Designing a nanobody against a Gp15 family bacteriophage protein

The target is a Gp15 family bacteriophage protein from Mycoplasmopsis, possibly just one domain of it. The site combines its N-terminal segment with nearby helices and loops.

Target sequence: MPLLIDYIQDLDLIVSAFKAQYNISPDMILKLKGKEFIAYLSALSDDTLLSKVITARSLDDSQLSDGYKELKKRFKLNLRANENSASSALVSFAKAMGRKGL

Starting nanobody (VHH): QVQLVESGGGLVQAGGTLKLSCAASGSISSFATLAWYRQAPGKQRELVASILGGSDINYADSVKGRFTISKDNAENTLYLRMNSLKPEDTAVYYCKASTIIGFRANDYWGQGTQVTVSS

This is the structural model for those sequences.
Amino acid sequence: MPLLIDYIQDLDLIVSAFKAQYNISPDMILKLKGKEFIAYLSALSDDTLLSKVITARSLDDSQLSDGYKELKKRFKLNLRANENSASSALVSFAKAMGRKGL
Amino acid sequence: QVQLVESGGGLVQAGGTLKLSCAASGSISSFATLAWYRQAPGKQRELVASILGGSDINYADSVKGRFTISKDNAENTLYLRMNSLKPEDTAVYYCKASTIIGFRANDYWGQGTQVTVSS
Repeated sequence: MPLLIDYIQDLDLIVSAFKAQYNISPDMILKLKGKEFIAYLSALSDDTLLSKVITARSLDDSQLSDGYKELKKRFKLNLRANENSASSALVSFAKAMGRKGL
Repeated sequence: QVQLVESGGGLVQAGGTLKLSCAASGSISSFATLAWYRQAPGKQRELVASILGGSDINYADSVKGRFTISKDNAENTLYLRMNSLKPEDTAVYYCKASTIIGFRANDYWGQGTQVTVSS
């Protein structure tokens, strides 16, 4: 069962979802414990763009509406990204934010 | 482990109506996707209708305007109301549900229910 999220590639989606649902800024995300980060991430609403992208990645194109196909295409996961597993999710996210100067 | 059990299939004349049900053993509100598929003899299984992300409803072109997918979270049941049935709708209809746990997908399928539409 492949991992459907990449904490580096999906940085912008994660930041947007946390702001929209929790009103948490990127600086505040970095203050979370790793377990808290995963808990908040796992509790994101189906309405967030990140959740829709994850759903699109989980299905074959034959199962997707045109809108979901476009999301899957636009946010296609790289295989390299799956090697940065959830065991260091917050560390990977923080590294991506450092690269963006956030 | 989620179990899905379809019911409501049967024999119906063309132009008729059937309502399929898919009862889930777990909470239906926790599924990322819910769908109905069908498979006619000698053909590949095909999507009929789906609910993605709890609210994005999609239909195969062949059933648009005739079929309605819905769910009842309180009853943990997925439905397919089929109106204006045609002989071409004859198939085994399958319920599918998917969960996303730890950002990994798990798929569950029902055993299927036969729908036969006579001319």

Numbering is sequential along each chain, with no antibody scheme. All structures and outcomes here are model predictions, untested by experiment. Mutations are always in the nanobody, and each variant is built on and compared with the baseline, the best design so far.

1. R104F changes a CDR3 arginine that hydrogen-bonds to the backbone of target M1 and lies against M1 and L3. Predicted binding is greatly reduced, and no reliable pose emerges. Phenylalanine could cover nonpolar surface, but its ring cannot donate that hydrogen bond, which may be the problem.

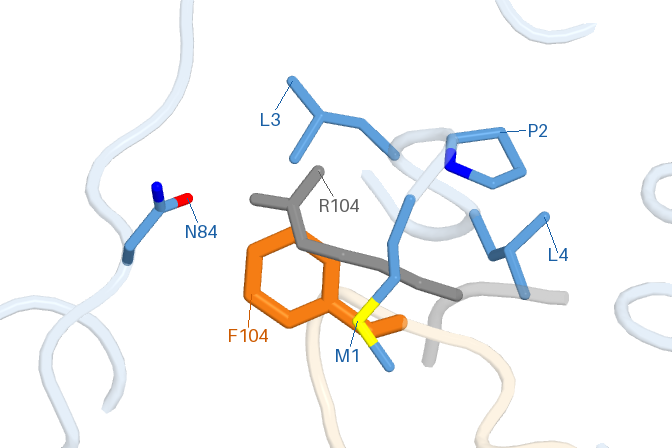
R104F near target M1, L3 and N84, with the old side chain gray, the new one orange and target residues blue. Each close-up shows one of several predicted models, with close polar atoms joined by dashes; some don't hold up in repeat predictions, and the text doesn't count them.

2. I100F + R104G alters the same arginine along with CDR3 I100, which touches target L4 and I54. The variant is far less likely to bind, by the model, and has no dependable placement. Glycine removes the arginine's side-chain contacts and the larger ring may crowd position 100; either could be responsible.

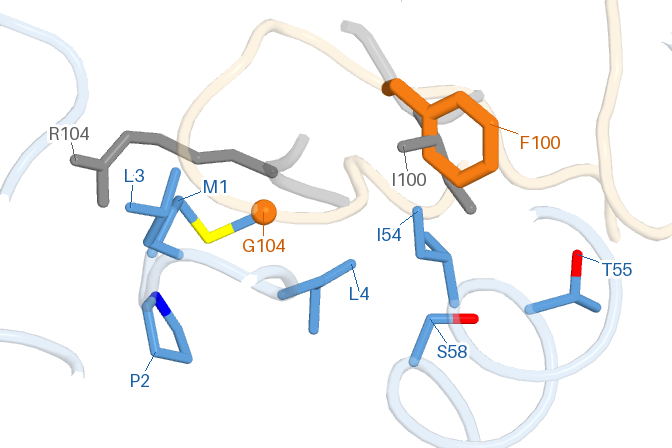
I100F + R104G laid onto the baseline pose, near target M1, L3, L4 and I54.

3. D56L + F103V involves two loops. CDR2 D56 rests against target Y68, while CDR3 F103 touches target I5, L41 and I54 and forms a backbone-to-backbone hydrogen bond with L4. Predicted binding is sharply reduced, with no convincing pose. Valine may be too short for the hydrophobic patch, though losing the aspartate could also matter.

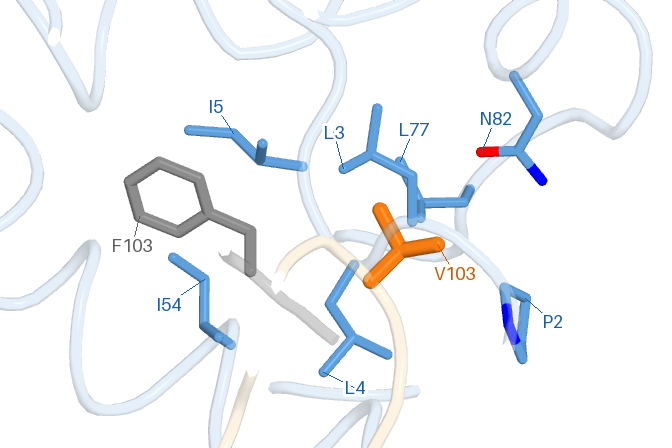
F103V laid onto the baseline pose, near target L4, I5 and I54.

4. G54L + N106D changes two peripheral residues: CDR2 G54 grazes target D46, and CDR3 N106 grazes target M1. This variant is less likely to bind, by the model. Neither new residue keeps a steady target contact, so the contacts explain little. Replacing glycine might strain the CDR2 turn.

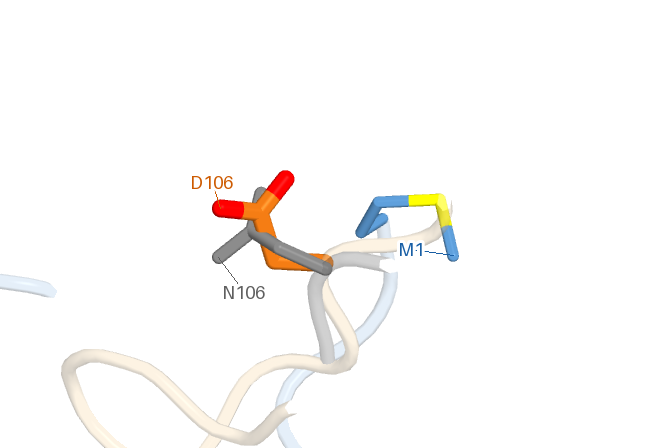
N106D beside target M1.

5. L52I swaps in an isomer at a CDR2 position touching target L59, L64 and Y68. Predicted binding is improved, and this becomes the baseline. Isoleucine keeps the same partners, while nanobody N58 gains a hydrogen bond to the target S62 backbone and I100 reaches target T55. Branching closer to the backbone may seat the nanobody better while preserving hydrophobic bulk.

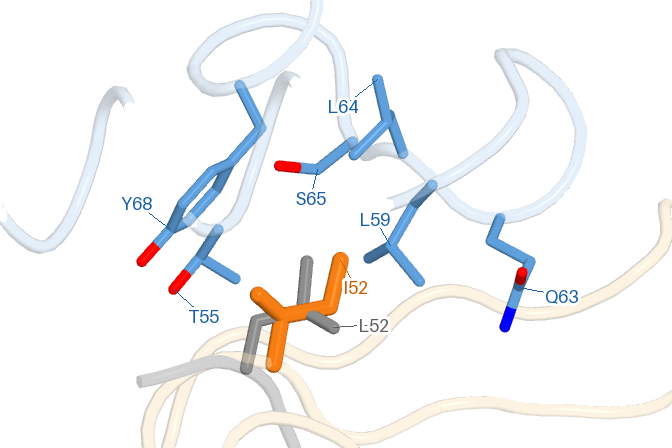
L52I among target L59, L64 and Y68.

6. A35L + I52D enlarges a CDR1 alanine that just brushes target Q63 and puts a charge where I52 meets target L59, L64 and Y68. By the model, the variant is much less likely to bind, and its pose is unresolved. Burying a carboxylate on that nonpolar surface is probably costly, although the leucine may contribute.

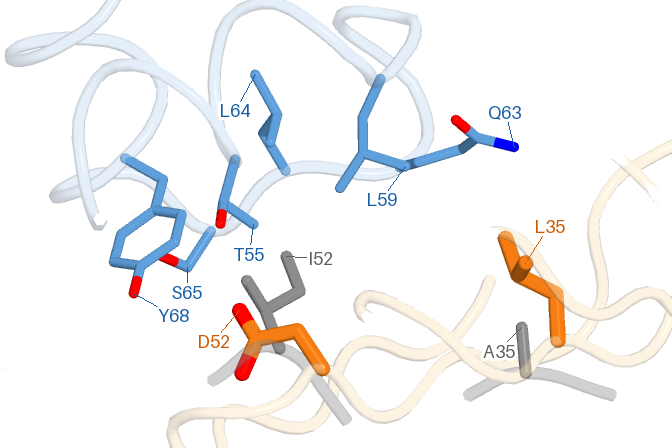
A35L + I52D near target L59, Q63, L64 and Y68.

7. I52V + D56W shortens the side chain facing target L59, L64 and Y68 and replaces D56, which in this baseline hydrogen-bonds to target S65 as well as touching Y68. Predicted binding is heavily reduced, leaving no trustworthy pose. Valine may underfill its spot, or the bulky tryptophan may fit poorly and forfeit the hydrogen bond.

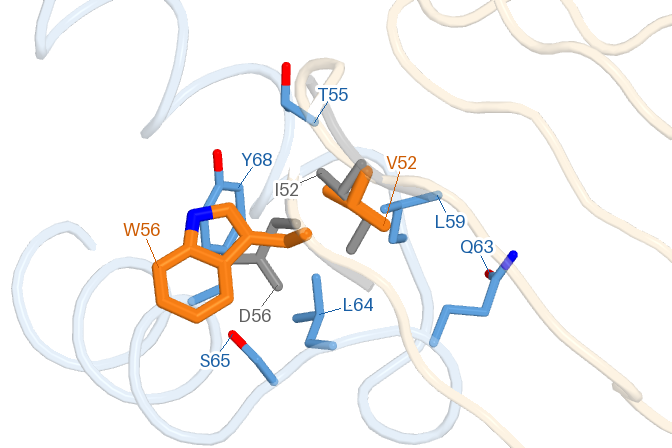
I52V + D56W near target L59, L64, S65 and Y68.

8. I52F + F103T changes both the contact with target L59, L64 and Y68 and the ring against target I5, L41 and I54. The result is far less likely to bind, by the model, which finds no credible arrangement. A ring may be too big at 52, and threonine too small and polar at 103, but the effects cannot be separated.

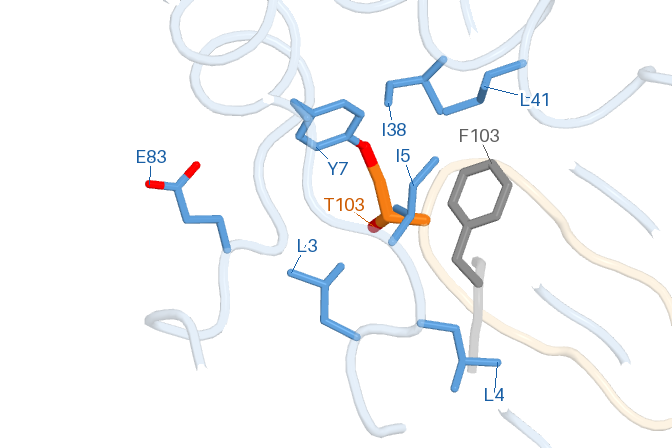
F103T near target L4, I5 and L41.

9. A32Q + F103V pairs a mutation at CDR1 A32, which skims target T55, with another shortening of F103 at the target's I5, L41 and I54 patch. Predicted binding is greatly reduced, without a reliable pose. F103V has now fared badly with two different companions, which casts suspicion on it without clearing the glutamine.

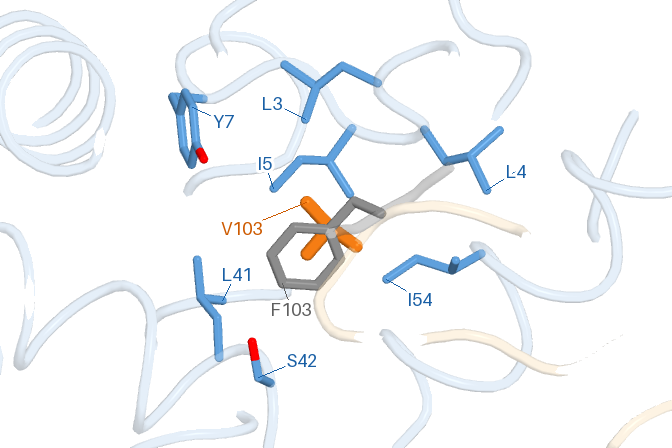
F103V near target I5, L41 and I54.

10. N58E + F103I replaces the CDR2 asparagine that hydrogen-bonds to the target S62 backbone, plus the ring that meets target I5, L41 and I54. The model rates this variant much less likely to bind and cannot place it with confidence. Glutamate lacks asparagine's side-chain donor, and isoleucine, though hydrophobic, may not substitute for a broad, flat ring.

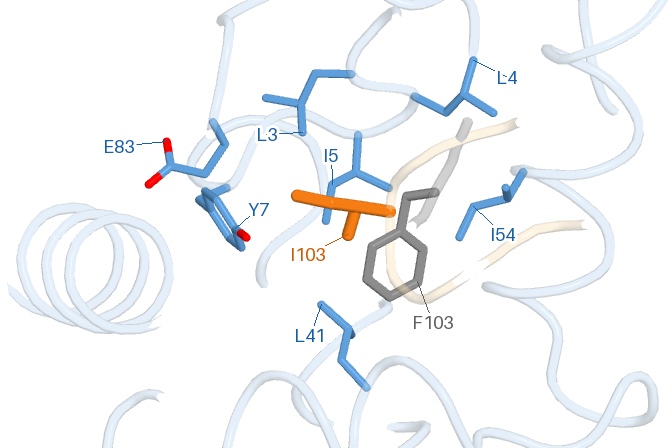
F103I near target I5, L41 and I54.

11. R104D reverses the charge of the arginine, which here bonds to the target's M1 backbone and N84 and touches L3. Predicted binding is sharply reduced, and no clear pose remains. Together with the phenylalanine and glycine results, this suggests that the position needs arginine's reach and hydrogen-bond donors.

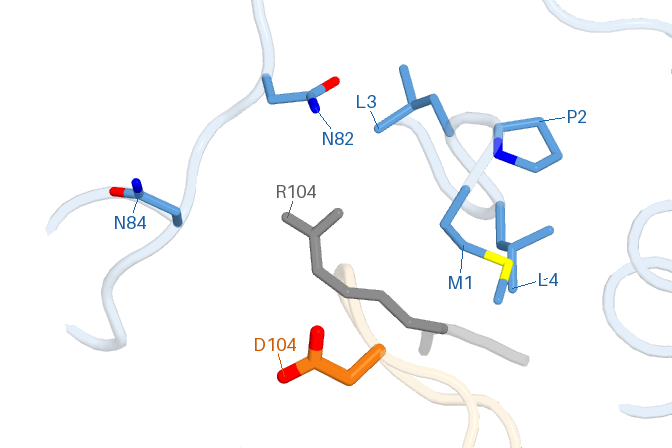
R104D near target M1, L3 and N84.

12. I100K + G102I alters CDR3 at I100, now against target L4, I54, T55 and S58, and at G102, which only brushes target L3. The variant is far less likely to bind, by the model, with no settled pose. Lysine's charge probably suits this largely nonpolar contact poorly, and a branched residue at 102 may distort the loop.

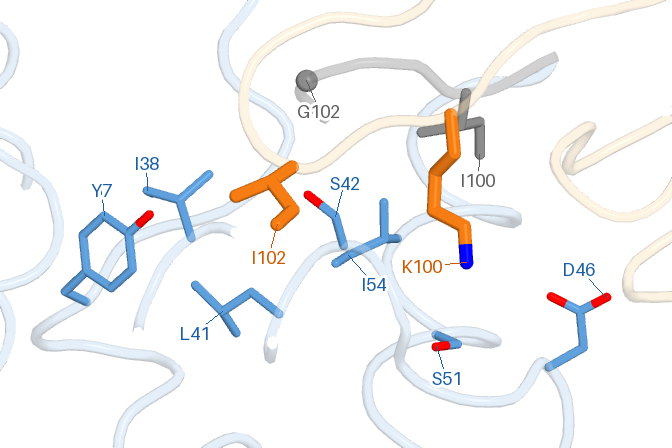
I100K + G102I, with target Y7, L41, S42 and I54 among the residues drawn.

13. L34M + G102N changes CDR1 L34, which has no steady target contact, and the glycine brushing target L3. Predicted binding is improved, and both mutations join the baseline. Neither residue gains a contact itself, but nanobody S50 now touches target Q63 and N58 touches target L64. The effect looks indirect, perhaps through core packing or loop shape, and cannot be assigned to either mutation.

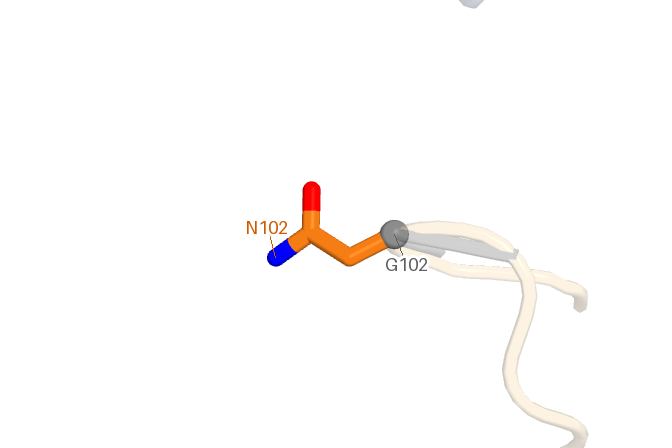
G102N, with no target residue close enough to be drawn.

14. A32V + T33S mutates CDR1 neighbors: A32 has no steady contact in this baseline, and T33 leans on target L59. This variant is more likely to bind, by the model, so both are carried forward. V32 reaches target T55, which I100 no longer touches, and S33 keeps L59 while hydrogen-bonding to target Q63. Nanobody A35 also meets Q63, and target D60 gains a hydrogen bond from Y37 and a salt bridge with K96. Valine's added bulk and serine's smaller size may together allow a closer fit.

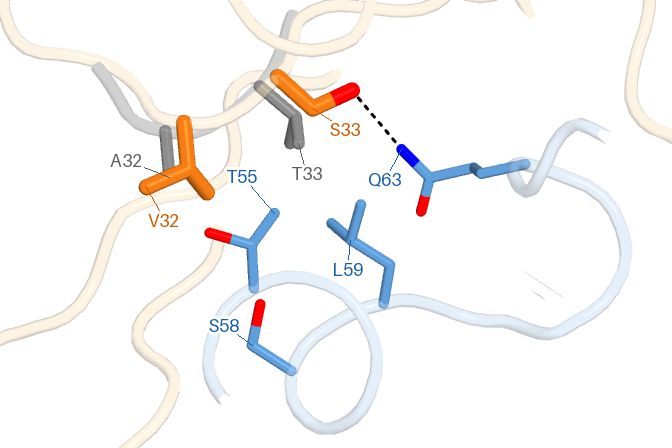
A32V + T33S near target T55, L59 and Q63.

15. S33T + S50V restores threonine where S33 touches target L59 and bonds to Q63, and replaces CDR2 S50, which lies against Q63 and bonds to its backbone. Predicted binding is reduced, so the baseline stands. T33 still touches L59 and V50 touches Q63, but both hydrogen bonds disappear. Nanobody A35 and Y37 lose their packing with Q63, and Y37 its bond to D60. Valine has no hydroxyl, and branching at either position may crowd the glutamine.

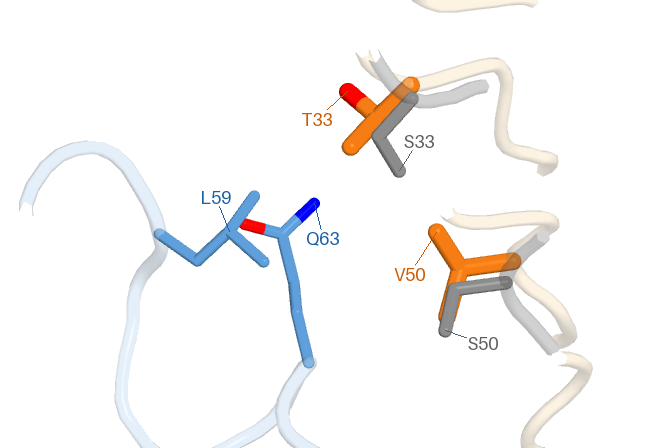
S33T + S50V beside target L59 and Q63.

16. A35L, on its own, enlarges the alanine now in contact with target Q63. The variant is less likely to bind, by the model, and is not kept. Leucine still touches Q63, but nanobody S33 loses its bond to that residue, and Y37 loses both its packing with Q63 and its bond to target D60. The extra bulk probably displaces the glutamine from its polar partners.

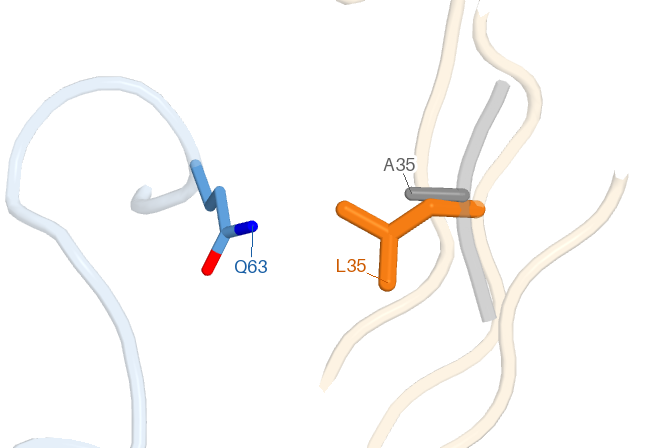
A35L beside target Q63.

The best design is variant 14, carrying A32V + T33S + L34M + L52I + G102N. Its predicted binding is greatly improved over the start, and the interface is modelled with confidence.

Final sequence: QVQLVESGGGLVQAGGTLKLSCAASGSISSFVSMAWYRQAPGKQRELVASIIGGSDINYADSVKGRFTISKDNAENTLYLRMNSLKPEDTAVYYCKASTIINFRANDYWGQGTQVTVSS

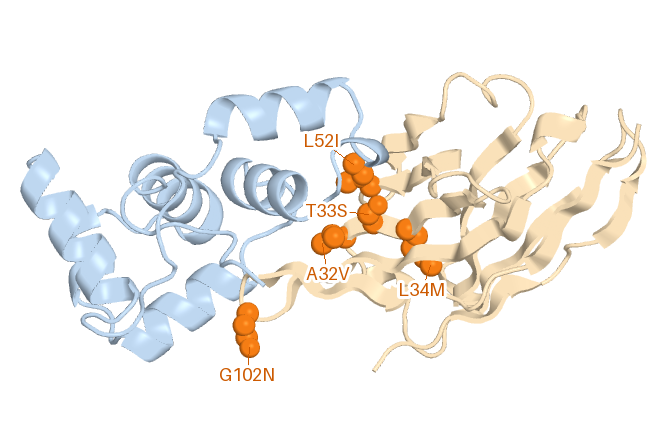
The final complex, with the target pale blue, the nanobody pale orange and side chains that differ from the start as orange spheres.

At the target's N-terminal segment and the adjoining L41 and I54, the predictions favor a CDR3 with arginine at 104, an aromatic ring at 103 and an aliphatic residue at 100. The evidence for arginine is the most direct, since 100 and 103 only ever change alongside other positions. On the target's L59, L64 and Y68 surface, they favor isoleucine at 52, with polar D56 and N58 bonding to the neighboring S62 to S65 stretch.

Around target Q63, the predictions favor small side chains: serines at 33 and 50 for hydrogen bonds, and alanine at 35 for room. In that arrangement, nanobody Y37 and K96 engage target D60, and V32 covers target T55. They argue against removing the donors at 104, shrinking 103, putting charges on the hydrophobic contacts at 52 and 100, or adding bulk beside Q63.